# Shaping a minibinder against rhamnose isomerase

The starting design is a 67-residue minibinder, a five-stranded sheet followed by a helix, set against rhamnose isomerase from Actinomycetes. The target sequence may represent just one domain of the enzyme.

Target: MALLLREAKLGAFDFNSRFYADDDLMVGAADPFQLFRIMHEIVSADALKVEAGIAFMLDQCHNIEPKIPAQIRSVMNVQEATAKALLVNRDALAEAQQAGDVLGANAVFMDAYNTDVRPLLAEVRQEMGLDPDPVTAYRRSGYADKIVAERVGGQQAGWGA

Starting design: SRRVIEEKGGVKVEEVDGKLVLVISKNDDAVDFVVVVNDDDDDDAVILIFPKPYVIWKKKLKKFINS

The predicted pose of the binder on its target:
């Protein structure tokens, strides 16, 4: 499997807390438009064309419980921002920027940002044979229920289930 | 070292070298993403986005981009 080696080769994109004013939030929760703009820059640099995958280093969700659903939501936020970034009409954007049309350039970004990409990503997951909602898939796995039962019974709790 | 804690319905939870690893996948060839959680370290998570789903939805999205 190529994923273990490709992580080191691709380099990590560090979404450190300086882009999001609150370390207790999921990635993109405090400023989803900023996450979208960051992903647009990454997509425009063609940094996501590598076959093996891309690793993101996220230094957030520090004290959010339950941790695992919060991390899943953060992945979904990054995936959604990336999909929106891919929708940006690059020809229209370049034309507006070359003309110095600030309002026109902003409208191009807002049209992409305001597109609801959640149905498309759900469709892709279904085509892969997966639950369209990864949070639902996690909850159906029984891991969280197992950890909750252990906590109520006085057993040692698992990781942020 | 590696220990599988739970595996059901496209979700695998395992412990690898003291870290929690969650994999959302149909099989080894259809991985949506992996999350690695440093539960004892308050500051870290590594989120992996794998290329197969990205390639699929990138192709679908390009039809909406005006050239």
């Amino acid at each position: 499997m190529a994923l273990l080696l490709r992580e080191a080769k691709l380099g990590a994109f560090d979404f450190n807390s300086r882009f999001y004013a609150d370390d207790d939030l999921m990635v993109g929760a405090a400023d989803p438009f900023q996450l979208f703009r960051i992903m647009h820059e990454i997509v425009s640099a063609d940094a996501l064309k590598v076959e093996a995958g891309i690793a993101f280093m996220l230094d957030q969700c520090h004290n959010i419980e339950p941790k695992i659903p919060a991390q899943i939501r953060s992945v979904m936020n990054v995936q959604e921002a990336t999909a929106k970034a891919l929708l940006v009409n690059r020809d229209a954007l370049a034309e507006a920027q070359q003309a110095g049309d600030v309002l026109g350039a902003n409208a191009v970004f807002m049209d992409a940002y305001n597109t609801d990409v959640r149905p498309l990503l759900a469709e892709v997951r279904q085509e892969m044979g997966l639950d369209p909602d990864p949070v639902t898939a996690y909850r159906r796995s029984g891991y969280a229920d197992k950890i909750v039962a252990e906590r109520v019974g006085g057993q040692q709790a698992g990781w942020g289930a | 070292s590696r220990r599988v804690i739970e595996e059901k319905g496209g979700v695998k939870v395992e412990e690898v070298d003291g870290k929690l690893v969650l994999v959302i996948s149909k099989n080894d060839d259809a991985v949506d993403f992996v999350v690695v959680v440093n539960d004892d370290d308050d500051d870290d998570a590594v989120i992996l986005i794998f290329p197969k789903p990205y390639v699929i939805w990138k192709k679908k999205l390009k039809k909406f981009i005006n050239s």

The binder's fifth strand pairs with a target strand, with backbone hydrogen bonds from binder Ala45, Ile47 and Ile49 to target Leu58, Phe56 and Ile54. The face of the sheet covers target Ile72, Val75, Tyr138 and Tyr143, while the helix lies across target Leu86, Leu87, Leu120 and Val124.

All structures here are computed, and changes in binding are judged by how a prediction model scores the interface, without any experiment. Each design makes edits to the template, meaning the best binder so far, and is compared with it.

## The sheet and its loops

E15F/F33L is predicted to bind worse. In the template, binder Glu15 rests on target Trp159, and binder Phe33 lies against target Ile72, Val75 and Pro134. The edited binder cannot be placed reliably, so its contacts are unknown. Leucine may fill that nonpolar patch less well than a broad ring, though either edit could be responsible.

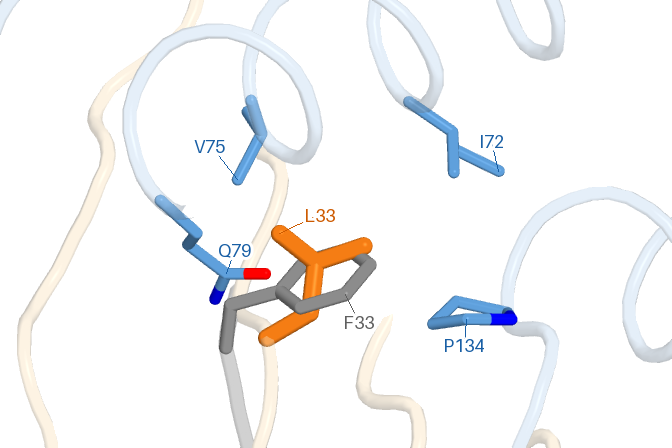
F33L beside target Ile72, Val75 and Pro134, with the old side chain gray, the new one orange and target residues blue. Each close-up shows one of several predicted models, with close polar atoms joined by dashes; the description keeps to bonds found in a majority of the models.

D39F/D43K/S67R leaves predicted affinity about the same. Binder Phe39 keeps the aspartate's contact with target Trp159 and adds Gly158. Binder Lys43 forms a salt bridge to target Asp59, which the old aspartate only grazed, and position 67 makes no lasting contact either way. Lost packing at binder Glu15, Asp32 and Val35 may offset the gains, and the template stays.

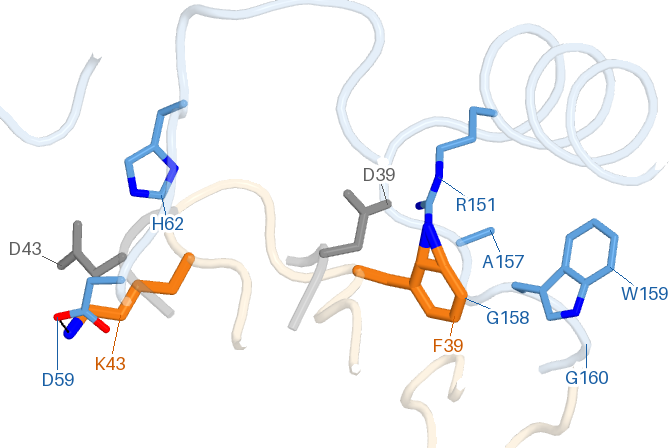
D43K and D39F near target Asp59, His62, Gly158 and Trp159.

## The helix and neighboring contacts

With D32F/Y54N, predicted affinity is far lower. Binder Asp32 hydrogen-bonds to target Gln79 and pairs with Arg125, and a phenyl ring can do neither. Binder Tyr54 covers target Leu48, Thr82 and Leu86, a surface that small, polar asparagine seems ill suited to. No dependable pose emerges, and the two costs cannot be separated.

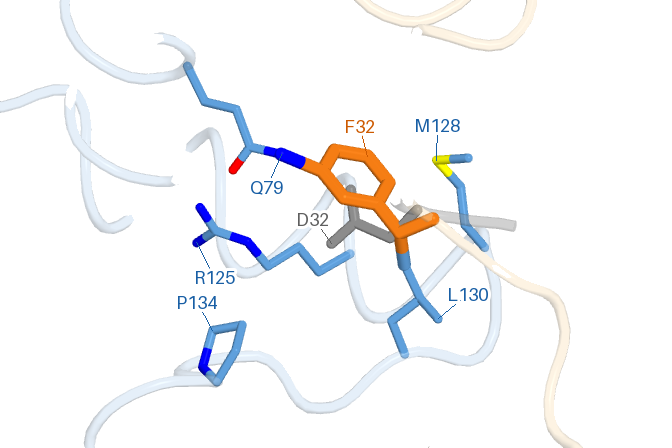
D32F among target Gln79, Arg125 and Leu130.

V11H/K60T is inferior by the score. Binder Val11 nestles against target Ala137, Tyr138 and Ser141, where histidine would be bulkier and more polar. Binder Lys60 uses both parts of its side chain: the hydrocarbon stem lies on target Leu120 and Val124, and the charged tip meets Glu123 and Glu127. Threonine lacks that reach and charge. The new pose is uncertain, so these explanations are inferences.

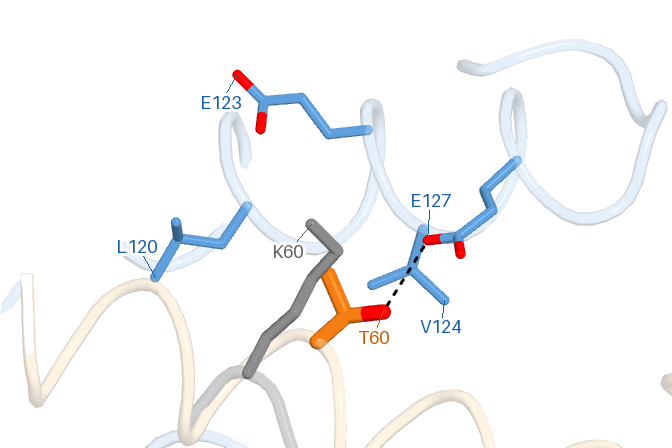
K60T facing target Leu120, Glu123, Val124 and Glu127.

The modelled interface deteriorates with K26R/F50Q/I56A. In the template, binder Lys26 touches target Gly129, binder Phe50 skims target Ala52 and Gly53, and binder Ile56 rests on target Val124. Alanine would offer less nonpolar surface to Val124, but with three edits and no trustworthy pose, the cause remains open.

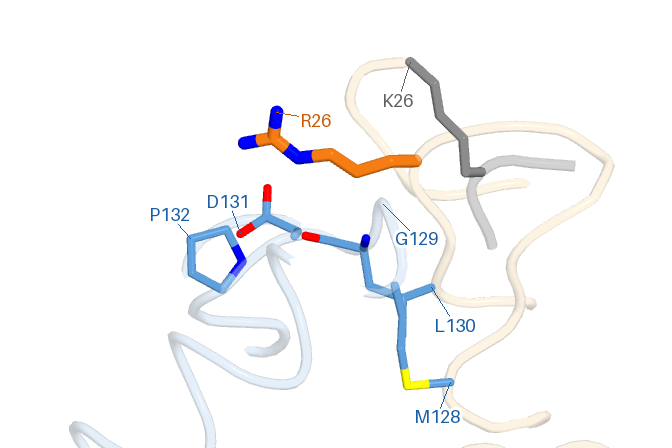
K26R next to target Met128, Gly129 and Leu130.

V37I/W57L is predicted to bind far better and becomes the template. Binder Ile37 reaches target Ile68 and Gln71, where valine had no stable contact. Binder Trp57 lay against target Gln79, Thr82, Leu121 and Val124; leucine keeps the last two and adds Ala83, Leu86 and Leu120. Nearby, binder Lys52 gains target Met128 and binder Ile56 gains target Glu127. A smaller aliphatic side chain plausibly seats the helix better in this hydrophobic pocket, although Ile37 may share the credit.

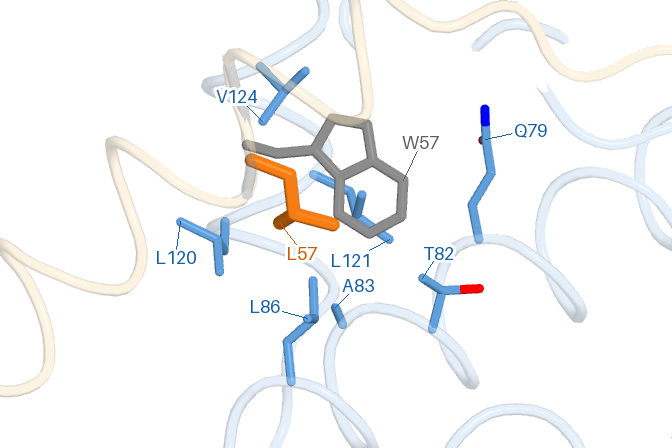
W57L amid target Ala83, Leu86, Leu120, Leu121 and Val124.

## The edge strand and the sheet face

Predicted affinity is higher for V46W/L48Y/K59R, and all three edits carry forward. Binder Trp46 lies on target Phe56 and Met57, which valine hardly reached. Binder Tyr48 keeps the leucine's contact with target Ala55 and extends to Leu5 and Ala8. Binder Arg59 pairs with target Glu127, whereas the lysine had no regular partner. Broader cover over the paired strands and the new salt bridge could each help, even as binder Ile37 loses its contacts.

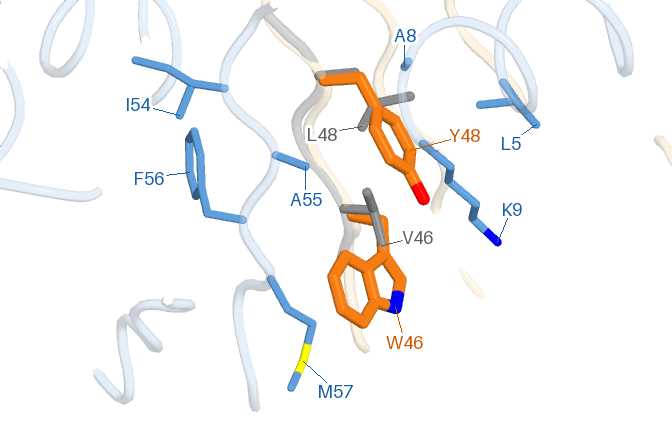
L48Y and V46W over target Leu5, Ala8, Ala55, Phe56 and Met57.

E6Y/A30D/F33V is far inferior by the score. Binder Tyr6 still touches target Tyr143, but trades the glutamate's salt bridge with Lys146 for packing and a backbone hydrogen bond at Tyr138. Binder Asp30 loses the alanine's faint contact with target Met128. Binder Val33 holds only target Val75, releasing Ile72 and Pro134. Binder Lys8 and Val11 also lose contacts, suggesting that the sheet shifts, perhaps pushed by the new tyrosine or by the gap at position 33.

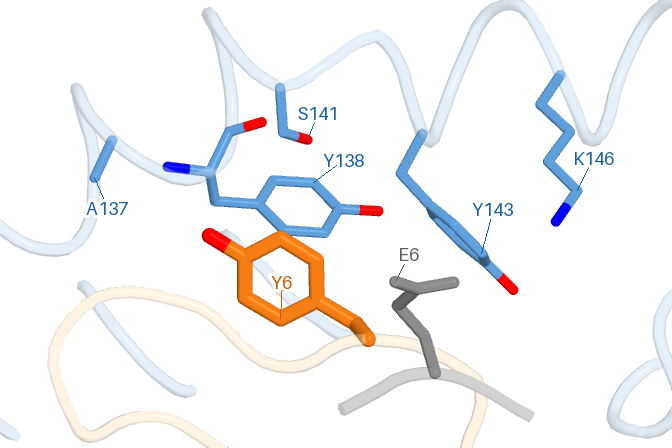
E6Y near target Tyr138, Tyr143 and Lys146.

L20Y/W46F makes no clear difference to the score and is not kept. Binder Tyr20 retains the leucine's contact with target Trp159 and exchanges Ile68 for Tyr143. Binder Phe46 rests on target Ala55 instead of Phe56 and Met57. Binder Ile37 regains its contacts while binder Glu6 and Lys8 lose theirs, so the packing appears to be redistributed without net benefit.

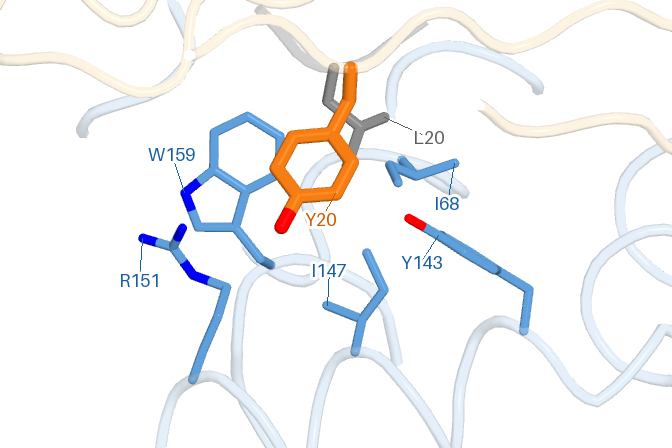
L20Y among target Ile68, Tyr143 and Trp159.

Predicted binding is essentially unchanged by L22M/D43N, so the template stands. Binder Met22 adds target Ile68 and Tyr138 to the leucine's contact with Ile72. By now binder Asp43 has a backbone hydrogen bond to target Cys61, packing on His62 and a salt bridge to Lys67; neutral asparagine merely leans on Lys67. The gain and loss may cancel, or both may matter little.

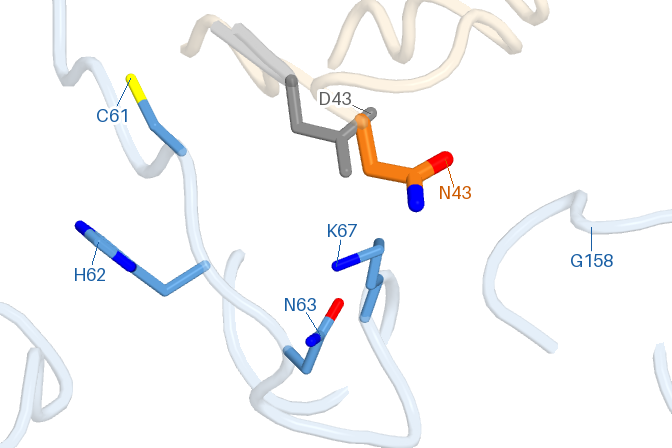
D43N beside target Cys61, His62 and Lys67.

N38D/Y48L lowers predicted affinity. Binder Asp38 gives up the asparagine's marginal contact with target Trp159. Returning binder position 48 to leucine preserves contact with target Ala55 but uncovers Leu5 and Ala8. This supports a role for the tyrosine's reach, though the added charge complicates the comparison: target Lys67 also switches its salt bridge from binder Asp43 to Asp42.

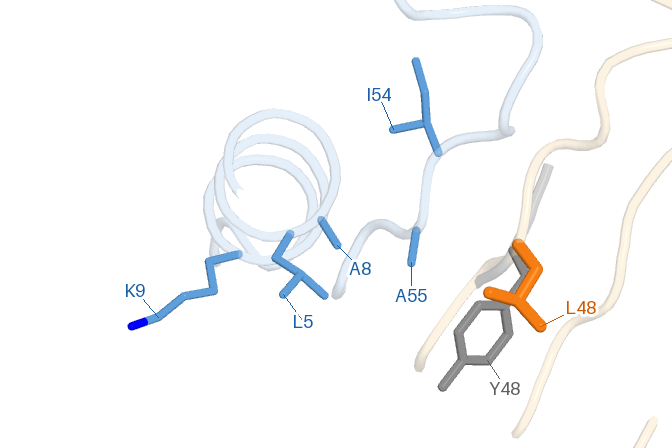
Y48L near target Leu5, Ala8 and Ala55.

The modelled interface improves with E6V/I47F, giving a new template. Binder Val6 stays on target Tyr143 without the glutamate's salt bridge to Lys146. Binder Phe47 retains the backbone bond to target Phe56 and the isoleucine's packing on Phe56, Leu58 and Val75, and adds Met57, Gln71 and Ser74. The ring seems to fill the space between the target's strand and helix more completely, although it is not tested apart from Val6.

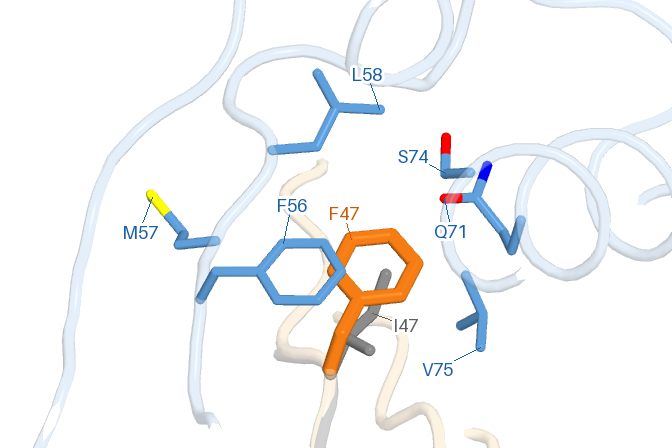
I47F among target Phe56, Met57, Leu58, Gln71, Ser74 and Val75.

## Around the rim and beneath it

S25A/A45S/F64W scores about level with the template and is set aside. Binder position 25 only brushes target Leu130 as either residue. Binder Ser45 keeps the alanine's hydrogen bond to target Leu58, as expected for a bond made by the backbone. Binder Trp64 extends the phenylalanine's contact with target Leu87 to Thr115 and Leu120, but binder Asp32, Asp43 and Phe47 each give up some contact, perhaps balancing this.

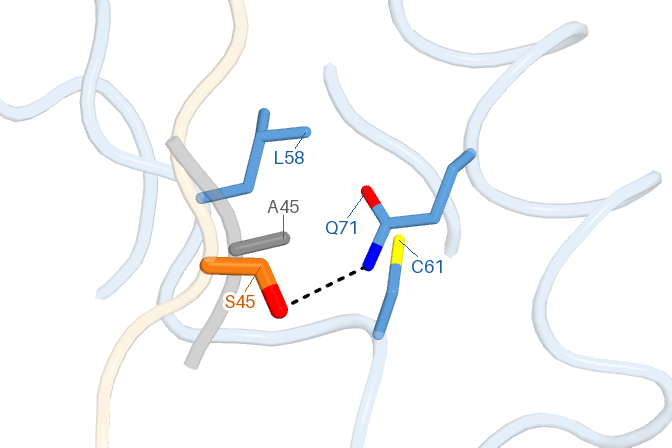
A45S next to target Leu58, Cys61 and Gln71.

Predicted affinity is much lower for V34L/D44E. Binder Leu34 reaches target Met1, where valine had no lasting partner. Binder Glu44 gains packing on target Met57 but, like the aspartate, sits near the negative charge of Asp59. Binder Lys26 and Ile37 lose contacts, and binder Asp43 loses its backbone bond to target Cys61. The longer side chains may displace the sheet, but the contacts do not readily explain so large a drop.

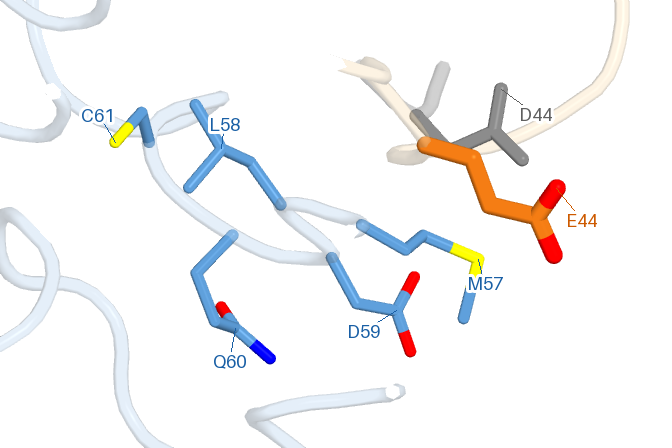
D44E near target Met57, Leu58 and Asp59.

L20I/D43E/L57R is predicted to bind far worse. In the template, binder Leu20 touches target Ile68 and Trp159, and binder Asp43 engages target Cys61, His62 and Lys67. No reliable pose shows what replaces these contacts. Binder Arg57 is the likeliest cause, since it would bring a charge into the nonpolar pocket around target Leu86, Leu121 and Val124, whereas designs with lysine or asparagine at position 43 held their score.

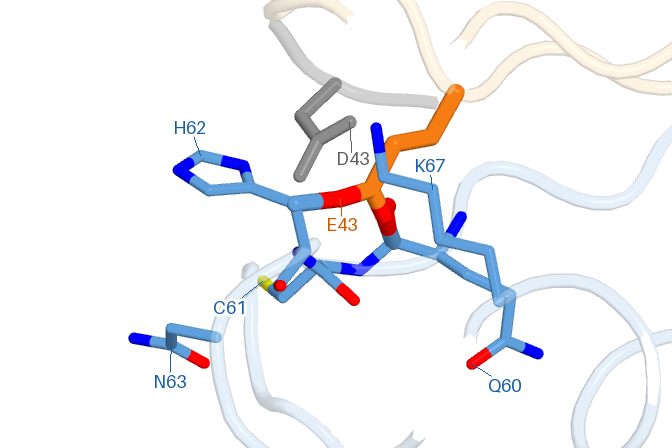
D43E beside target Cys61, His62 and Lys67.

The modelled interface deteriorates sharply with F33V/V34W. The binder has no convincing placement. Valine removes the ring that spans target Ile72, Val75 and Pro134, and tryptophan adds bulk where binder Val34 had no consistent contact. Every design that shrinks position 33 or enlarges position 34 has scored lower, though always with accompanying edits.

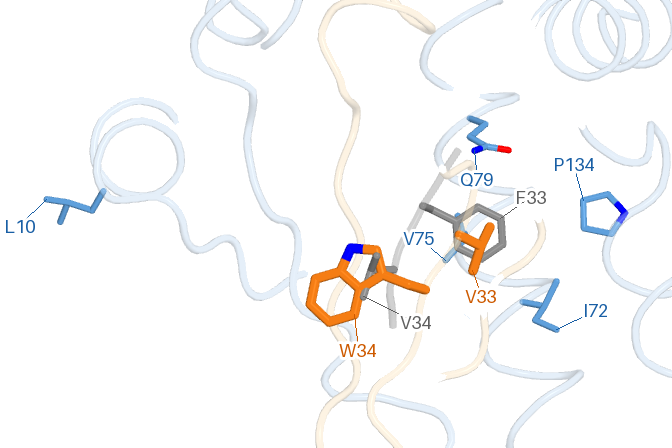
F33V and V34W with target Leu10, Ile72, Val75 and Pro134.

F50L/K58Y is inferior by the score. Neither phenylalanine nor leucine at binder position 50 holds a target contact. Binder Lys58 pairs with target Glu51 and lies along Leu86, whereas tyrosine loses the salt bridge and scarcely meets Leu86. That loss is a plausible cause, though Phe50 could also support the binder's own fold.

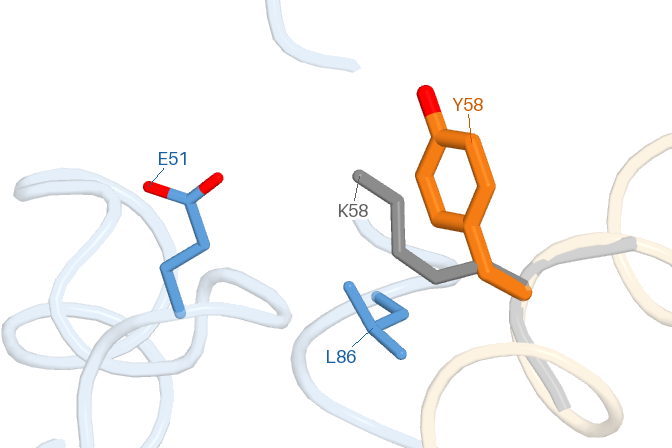
K58Y by target Glu51 and Leu86.

L22F/D32E leaves predicted affinity roughly where it was and is not adopted. Binder Phe22, like methionine earlier, adds target Ile68 and Tyr138 to Ile72. Binder Glu32 preserves the aspartate's hydrogen bond to target Gln79, salt bridge to Arg125 and packing on Leu130. This suggests that the acidic group matters more than the exact side-chain length.

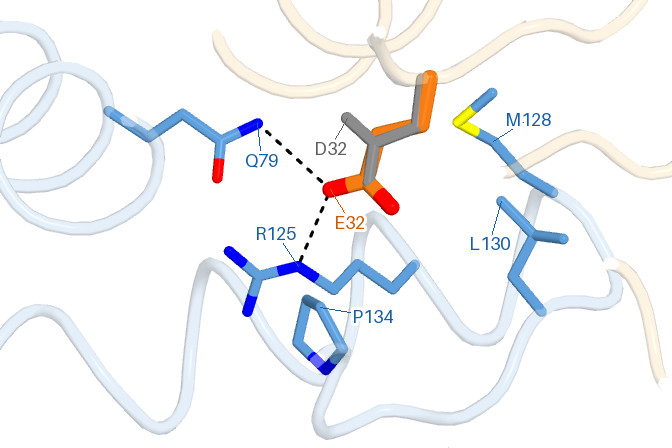
D32E among target Gln79, Arg125 and Leu130.

## The whole interface

The best design carries E6V/V37I/V46W/I47F/L48Y/W57L/K59R. It is predicted to bind far better than the starting design, and its interface is modelled with confidence.

Final design: SRRVIVEKGGVKVEEVDGKLVLVISKNDDAVDFVVVINDDDDDDAWFYIFPKPYVILKRKLKKFINS

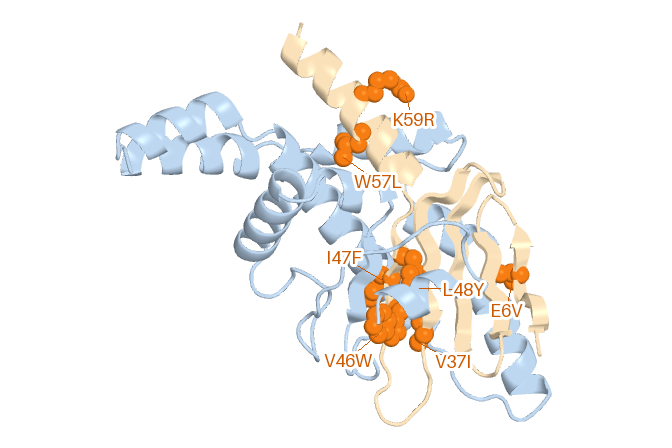
The final complex, with the target pale blue, the binder pale orange and side chains that differ from the start as orange spheres.

The predictions favor an edge strand paired with target Ile54, Phe56 and Leu58 and carrying aromatic side chains at binder positions 46 to 48, notably Phe47 reaching toward target Val75. On the sheet face, they favor Phe33 over target Ile72, Val75 and Pro134, with an acid at binder position 32 for target Gln79 and Arg125. On the helix, they favor leucine at position 57 in the hydrophobic pocket and a tyrosine at 54 over target Leu86. Long, positive side chains at binder positions 58 to 60 suit target Glu51, Glu123 and Glu127.

The same predictions argue against putting charge into the helix pocket, shrinking Phe33, enlarging Val34, or removing the charges at binder positions 32, 58 and 60. Extra bulk at binder positions 22, 39 and 64 adds contacts without evident predicted gain. Because edits always came in groups, these preferences are inferences from patterns across the designs.